Mutating a minibinder against a DUF1801 domain-containing protein

The target is a DUF1801 domain-containing protein: MDEAVRRYRDEIAGPHQPLFDRLHRLILTTCPDAEVALSYGMPTYRVGTRRLNVGAWKHGLSLYVSPNRDGGFSTRHPELAAGKGTIKLSTDAAAGISDKEFQDLIRAALCN

The starting binder is: PKRLELAGIIIEKIGEKEIRLTIEDPESIEHEQELKQAVNVVKSFMKENGISASKKEIRKVLEELLQ

Structure prediction before any mutation:
Amino acid sequence: MDEAVRRYRDEIAGPHQPLFDRLHRLILTTCPDAEVALSYGMPTYRVGTRRLNVGAWKHGLSLYVSPNRDGGFSTRHPELAAGKGTIKLSTDAAAGISDKEFQDLIRAALCN
Amino acid sequence: PKRLELAGIIIEKIGEKEIRLTIEDPESIEHEQELKQAVNVVKSFMKENGISASKKEIRKVLEELLQ
């Protein structure tokens, strides 16, 4: 893991760190060509011209992804959507989301 | 880059020392930690484009736009 990203992860509130680790693992296993670096103050995953940003917030993590590139995730989970292009994952809500569903989102955002 | 859409904001370079900042999705900036993140996004974009501004100045502008 990139050192700046690891430092960001270690500064996330302790209860939310496992969610970051889960998402990090799922992103890199779903899209092995993805590279992670700190961009604009947050972990940013890139494949070619595509990006997926992960930021911390009060109750968990946010995923920043264009609505037309989230594989229908925000349509299936409107309670997690904020505006256009933000998915707010409380740690409790994320526990109810399967790895497969996160992988589908990641693939749509980065691989397709 | 002359334009960035991220975390509910749009930032465009419109001149050598000039940017345009728009709140596209105020719902993406509802909590203090999200506001701090938006400040970091704006500051990073400005730095990449050779424009200096403090986090306090950027935050004040964002707060005015969010009202």

Every structure and binding outcome described here comes from computational prediction, not from measurement.

Mutating the binder's glutamate 5 to phenylalanine is predicted to destabilize the complex. In the parent, meaning the best design so far, this first-strand residue hydrogen bonds through its backbone to target Arg51. Phe5 only grazes that arginine, and contacts rearrange in the loop around binder Asp25. Even a backbone bond can apparently depend on the side chain.

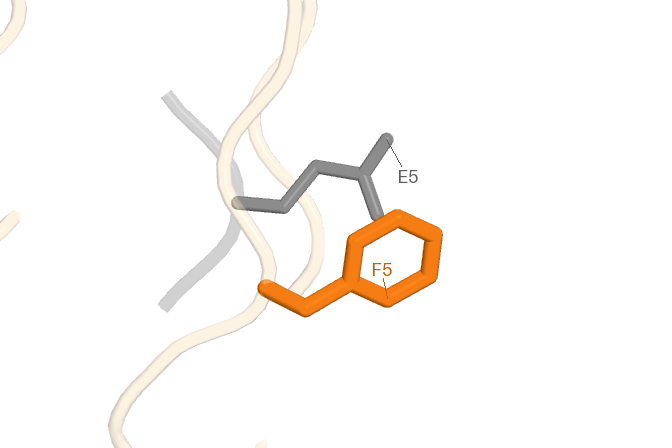
Glutamate 5 to phenylalanine, with the old side chain gray and the new one orange; target residues, blue in close-ups, are too distant to appear here. Dashes in these pictures mark polar contacts in a single prediction; the discussion ignores those that don't recur across predictions.

Changing alanine 7 to leucine gives a variant that scores below the parent. Ala7 lies in a loop against target Tyr64. With leucine the binder cannot be placed reliably, so crowding is a plausible but unconfirmed cause.

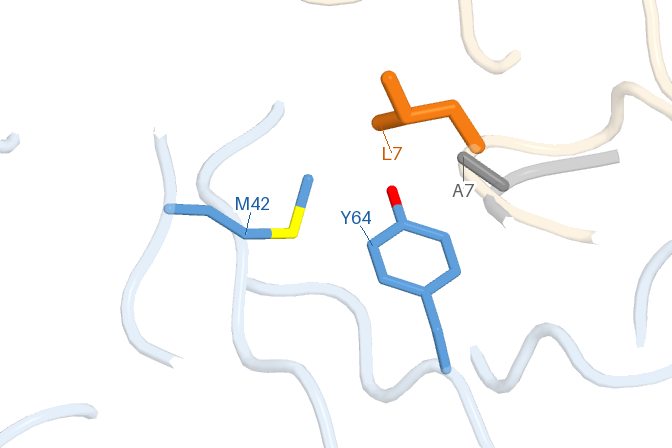
Alanine 7 to leucine, beside target Met42 and Tyr64.

Together, aspartate 25 to threonine, glutamate 34 to aspartate and serine 44 to asparagine are predicted to diminish binding. In the parent, Asp25 hydrogen bonds to the backbone of target Lys84, Glu34 forms a salt bridge with target Lys88, and Ser44 touches target Tyr40. The variant's placement is uncertain, and no single mutation can be blamed.

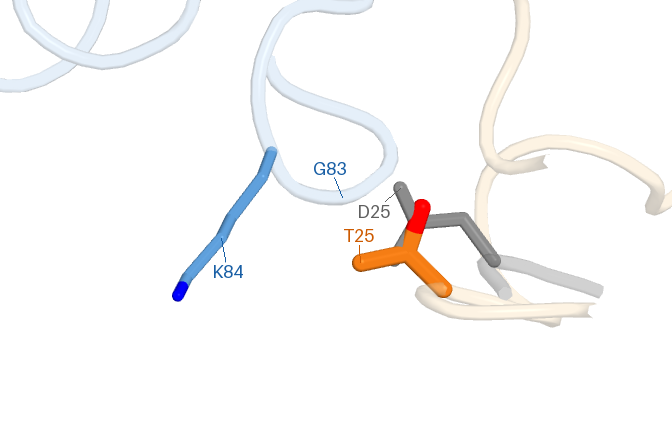
Aspartate 25 to threonine, with target Gly83 and Lys84.

The proline 1 to tryptophan variant scores below the parent. Pro1 has no lasting contact with the target and the variant has no dependable binding geometry, so contacts do not explain this result.

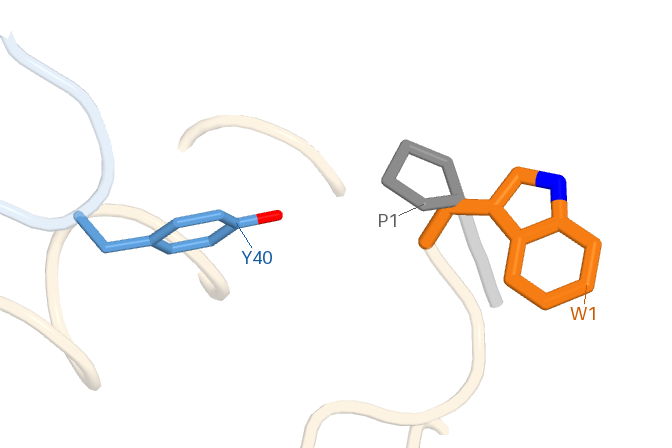
Proline 1 to tryptophan, near target Tyr40.

Mutating leucine 4 to alanine is predicted to destabilize the complex. Leu4, in the first strand, rests against target Tyr40. A methyl group probably covers that ring less well, although the variant's structure is too uncertain to show it.

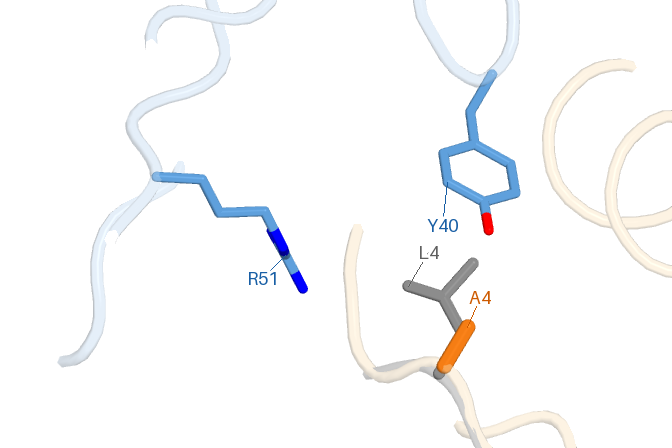
Leucine 4 to alanine, overlaid on the parent's pose, with target Tyr40 and Arg51.

Changing alanine 7 to phenylalanine is predicted to diminish binding. An aromatic ring could in principle stack with target Tyr64, but no reliable arrangement emerges. Taken with the leucine result, this suggests that there is little room here.

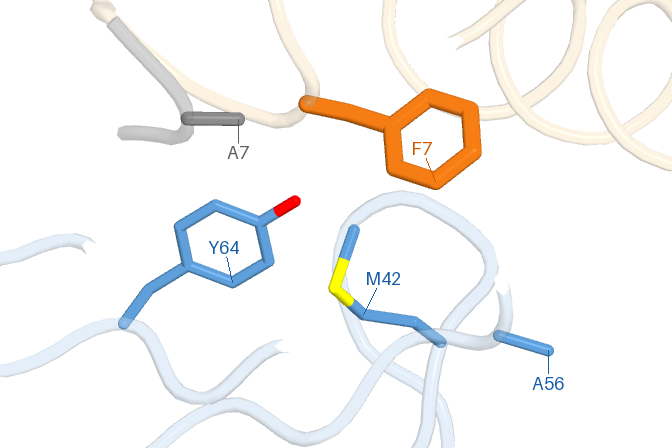
Alanine 7 to phenylalanine, with target Met42, Ala56 and Tyr64.

The histidine 31 to aspartate variant scores far above the parent. His31, in the loop before the first helix, leans on target Trp57. Asp31 keeps that contact and also meets target Lys58, hydrogen bonding to its backbone, while binder Gln33 loses contact with target Ala56. The new bond probably helps anchor the loop, and a negative charge may suit the nearby lysine. This variant becomes the parent.

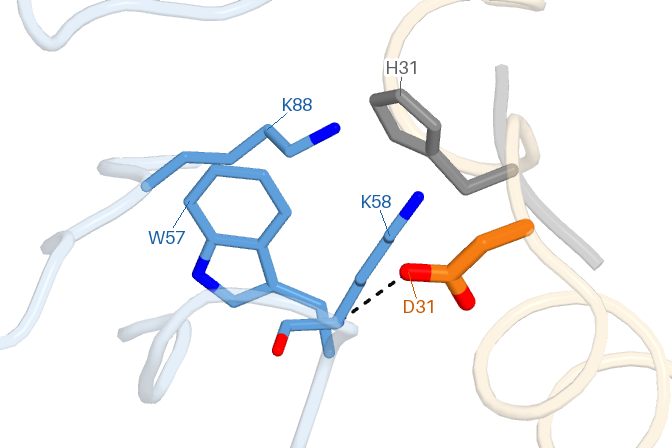
Histidine 31 to aspartate, with target Trp57, Lys58 and Lys88.

Combining serine 28 to glutamine, glutamine 37 to arginine and valine 41 to alanine is predicted to destabilize the complex greatly. All three positions keep their partners, and Gln28 and Arg37 add hydrogen bonds to the target backbone at Ala82 and Ala56, respectively. However, binder Asp25 loses its contact with target Gly83 and its bond to target Lys84, and binder Leu6 leaves target Asn53. The larger side chains may disturb their surroundings, but the effects cannot be separated.

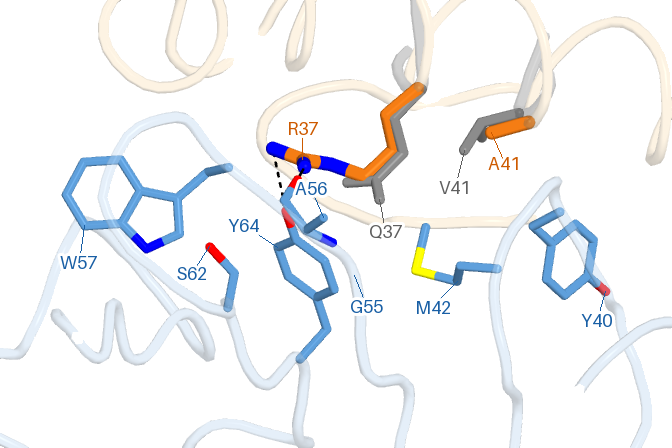
Glutamine 37 to arginine and valine 41 to alanine, with target Tyr40, Met42, Ala56 and Tyr64.

A variant carrying glutamate 30 to glycine, glutamate 34 to methionine and asparagine 40 to isoleucine scores far below the parent. Both glutamates form salt bridges with target Lys88, and both bridges vanish. Met34 lies against target Trp57 and Tyr64, while binder position 40 stays peripheral. Lost charge pairing is the likeliest cause.

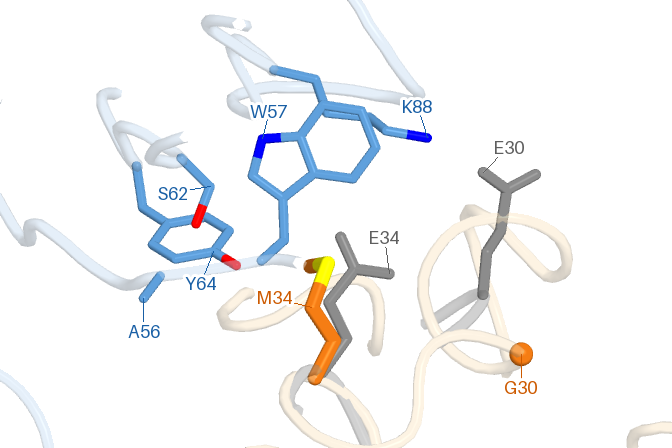
Glutamate 34 to methionine and glutamate 30 to glycine, with target Trp57, Tyr64 and Lys88.

Jointly, glutamate 5 to glutamine, serine 44 to valine and glutamate 48 to phenylalanine are predicted to diminish binding. Val44 and Phe48, in the first helix, still touch target Tyr40, but phenylalanine cannot replace the hydrogen bond that Glu48 makes to it. Gln5 gains a backbone bond to target Arg51, while binder Asp25 loses its bond to target Lys84. The added hydrophobic surface seems not to repay the polar losses.

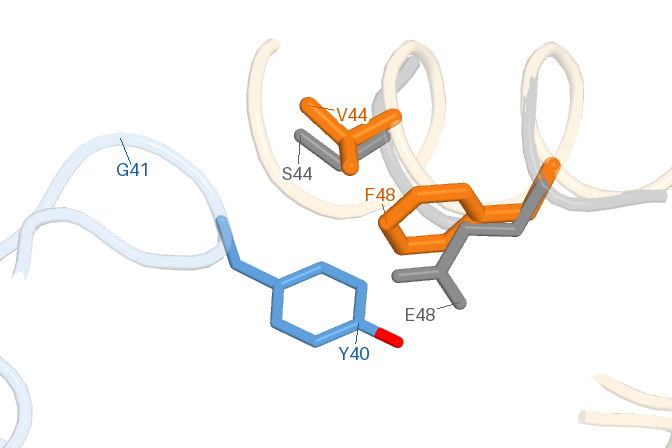
Serine 44 to valine and glutamate 48 to phenylalanine, with target Tyr40 and Gly41.

The leucine 4 to asparagine variant scores below the parent. Asn4 trades contact with target Tyr40 for a hydrogen bond to target Arg51, and binder Gln33 slips off target Trp57. Like the alanine result, this suggests that the position needs a sizeable nonpolar side chain.

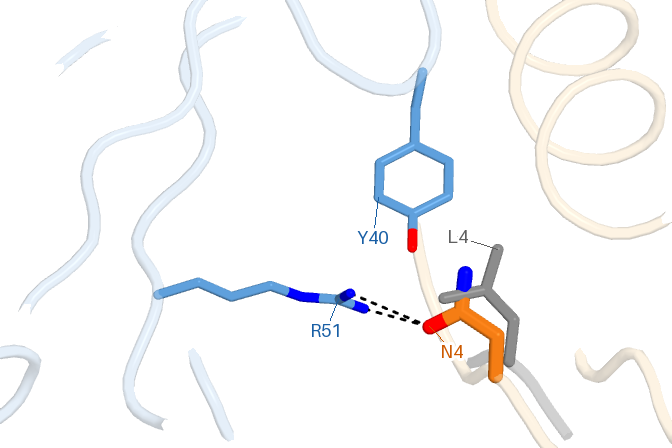
Leucine 4 to asparagine, with target Tyr40 and Arg51.

Mutating glutamate 27 to glutamine leaves predicted binding about unchanged, and the parent is kept. This loop residue gives up its contact with target Ala82 and its bond to target Gly83, but its backbone still bonds to target Lys88. Binder Asp25 switches its hydrogen bond from target Lys84 to Gly83, which may compensate.

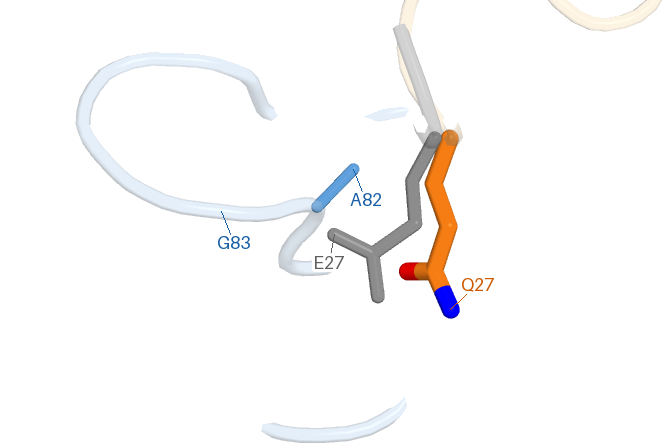
Glutamate 27 to glutamine, with target Ala82 and Gly83.

The combination of glutamate 5 to glutamine, glutamate 34 to aspartate and asparagine 40 to methionine is predicted to diminish binding sharply. The binder shifts, bringing Gln5 to target Lys84 and Thr86, while Met40 hardly reaches the target. Asp34 bonds to the backbone of target Lys58 and makes no salt bridge with target Lys88. Charge without sufficient reach may be inadequate, though the other mutations cloud that inference.

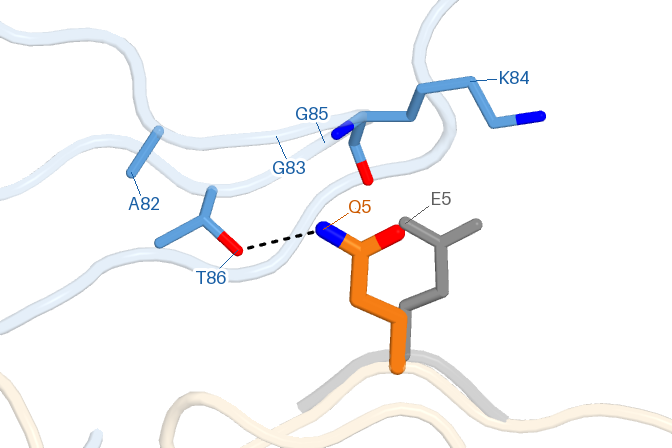
Glutamate 5 to glutamine, with the parent overlaid on the new pose, beside target Ala82 through Thr86.

Changing serine 28 to alanine is predicted to stabilize the complex. Ser28 hydrogen bonds to target Thr86, whereas Ala28 simply nestles against it. Threonine has a methyl group as well as a hydroxyl, and a small nonpolar neighbor may fit it without the cost of stripping water from serine. This variant, which also carries Asp31, becomes the parent.

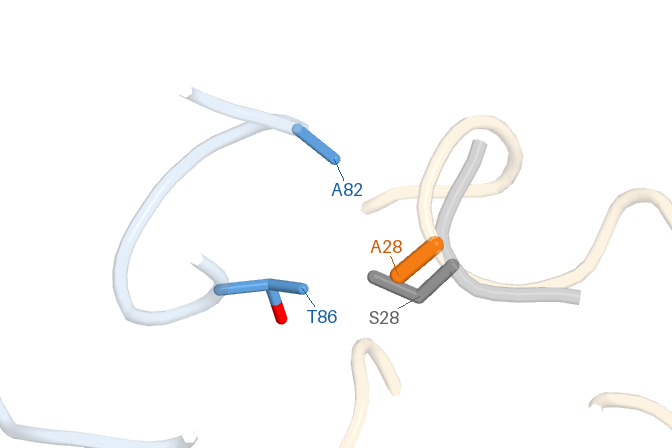
Serine 28 to alanine, with target Ala82 and Thr86.

With glutamate 5 to glutamine, glutamate 24 to aspartate and glutamate 34 to leucine, the variant scores far below the parent. Gln5 adds a bond to the backbone of target Lys84, and Asp24 remains marginal. Leu34 still touches target Trp57 but cannot pair with target Lys88, and binder Asp31 lets go of target Lys58. Suspicion again falls on the missing salt bridge.

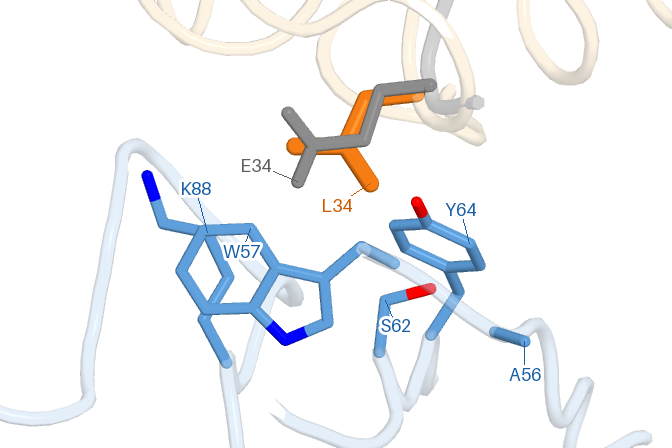
Glutamate 34 to leucine, with target Trp57, Ser62 and Lys88.

On its own, glutamate 34 to methionine is predicted to destabilize the complex severely. Met34 contacts target Trp57, Ser62 and Lys88, but has no charge to offer the lysine. Hydrogen bonds from binder Glu27 to target Lys88 and from binder Asp31 to target Lys58 also disappear. This variant isolates position 34 and suggests that its salt bridge helps hold the neighboring loop in place.

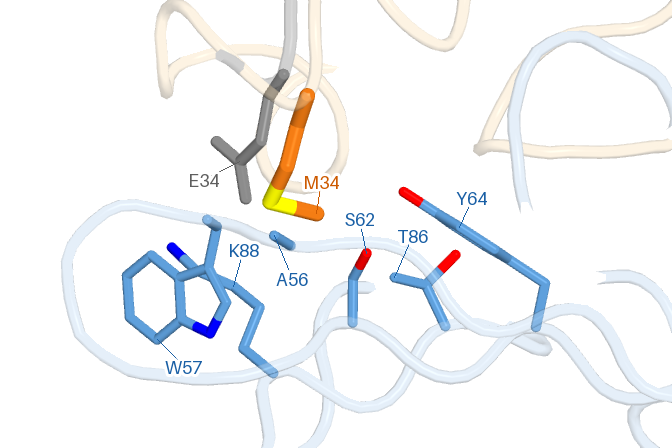
Glutamate 34 to methionine, with target Trp57, Ser62 and Lys88.

Together, glutamine 37 to asparagine, valine 41 to isoleucine and lysine 56 to glutamate are predicted to boost binding. Gln37 touches target Met42 and hydrogen bonds to target Tyr64, whereas the shorter Asn37 bonds to the backbone of target Ala56. Position 41 moves from target Tyr40 to Met42, perhaps covering surface that glutamine vacates. Glu56, in the second helix, makes no persistent target contact, and binder Leu6 and Asp31 lose touch with target Met42 and Trp57, respectively. No mutation can be credited alone, and all three are kept.

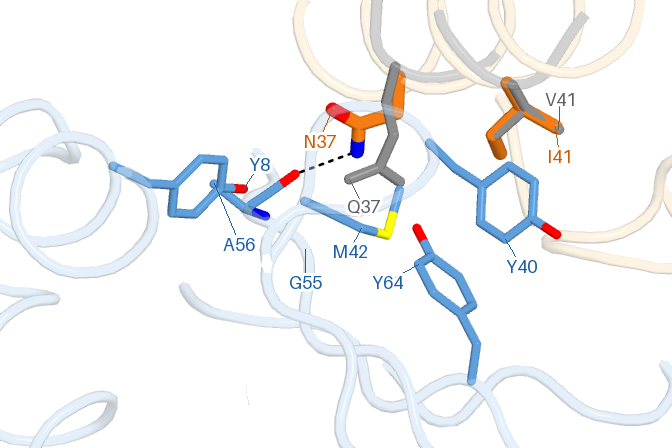
Glutamine 37 to asparagine and valine 41 to isoleucine, with target Tyr40, Met42, Ala56 and Tyr64.

The best design overall carries Ala28, Asp31, Asn37, Ile41 and Glu56. It scores far above the starting binder, and its interface is predicted with confidence.

Its sequence is: PKRLELAGIIIEKIGEKEIRLTIEDPEAIEDEQELKNAVNIVKSFMKENGISASKEEIRKVLEELLQ

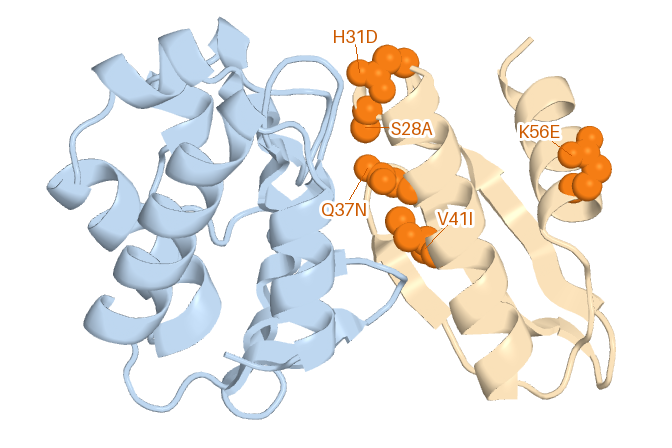
The whole final complex, with the target pale blue, the binder pale orange and the side chains that differ from the start as orange spheres.

The predictions favor a binder that meets target Lys88 and Lys58 with acidic side chains. Binder Glu34 is the clearest requirement, pairing with target Lys88 alongside binder Glu30, while Asp31 holds the backbone of target Lys58. In the same binder loop, Asp25 bonds to the target backbone, position 27 tolerates glutamine, and position 28 prefers alanine to serine against target Thr86.

Around the target's Tyr40, Met42 and Tyr64, the predictions favor nonpolar side chains of suitable size: leucine at binder position 4, supported by the untested Leu6, and a small alanine at 7. Isoleucine at 41 and a short amide at 37 are favored as part of a set with Glu56. They argue against bulk at 7, a small or polar residue at 4, phenylalanine at 5, tryptophan at 1 and, above all, giving up the glutamate at 34.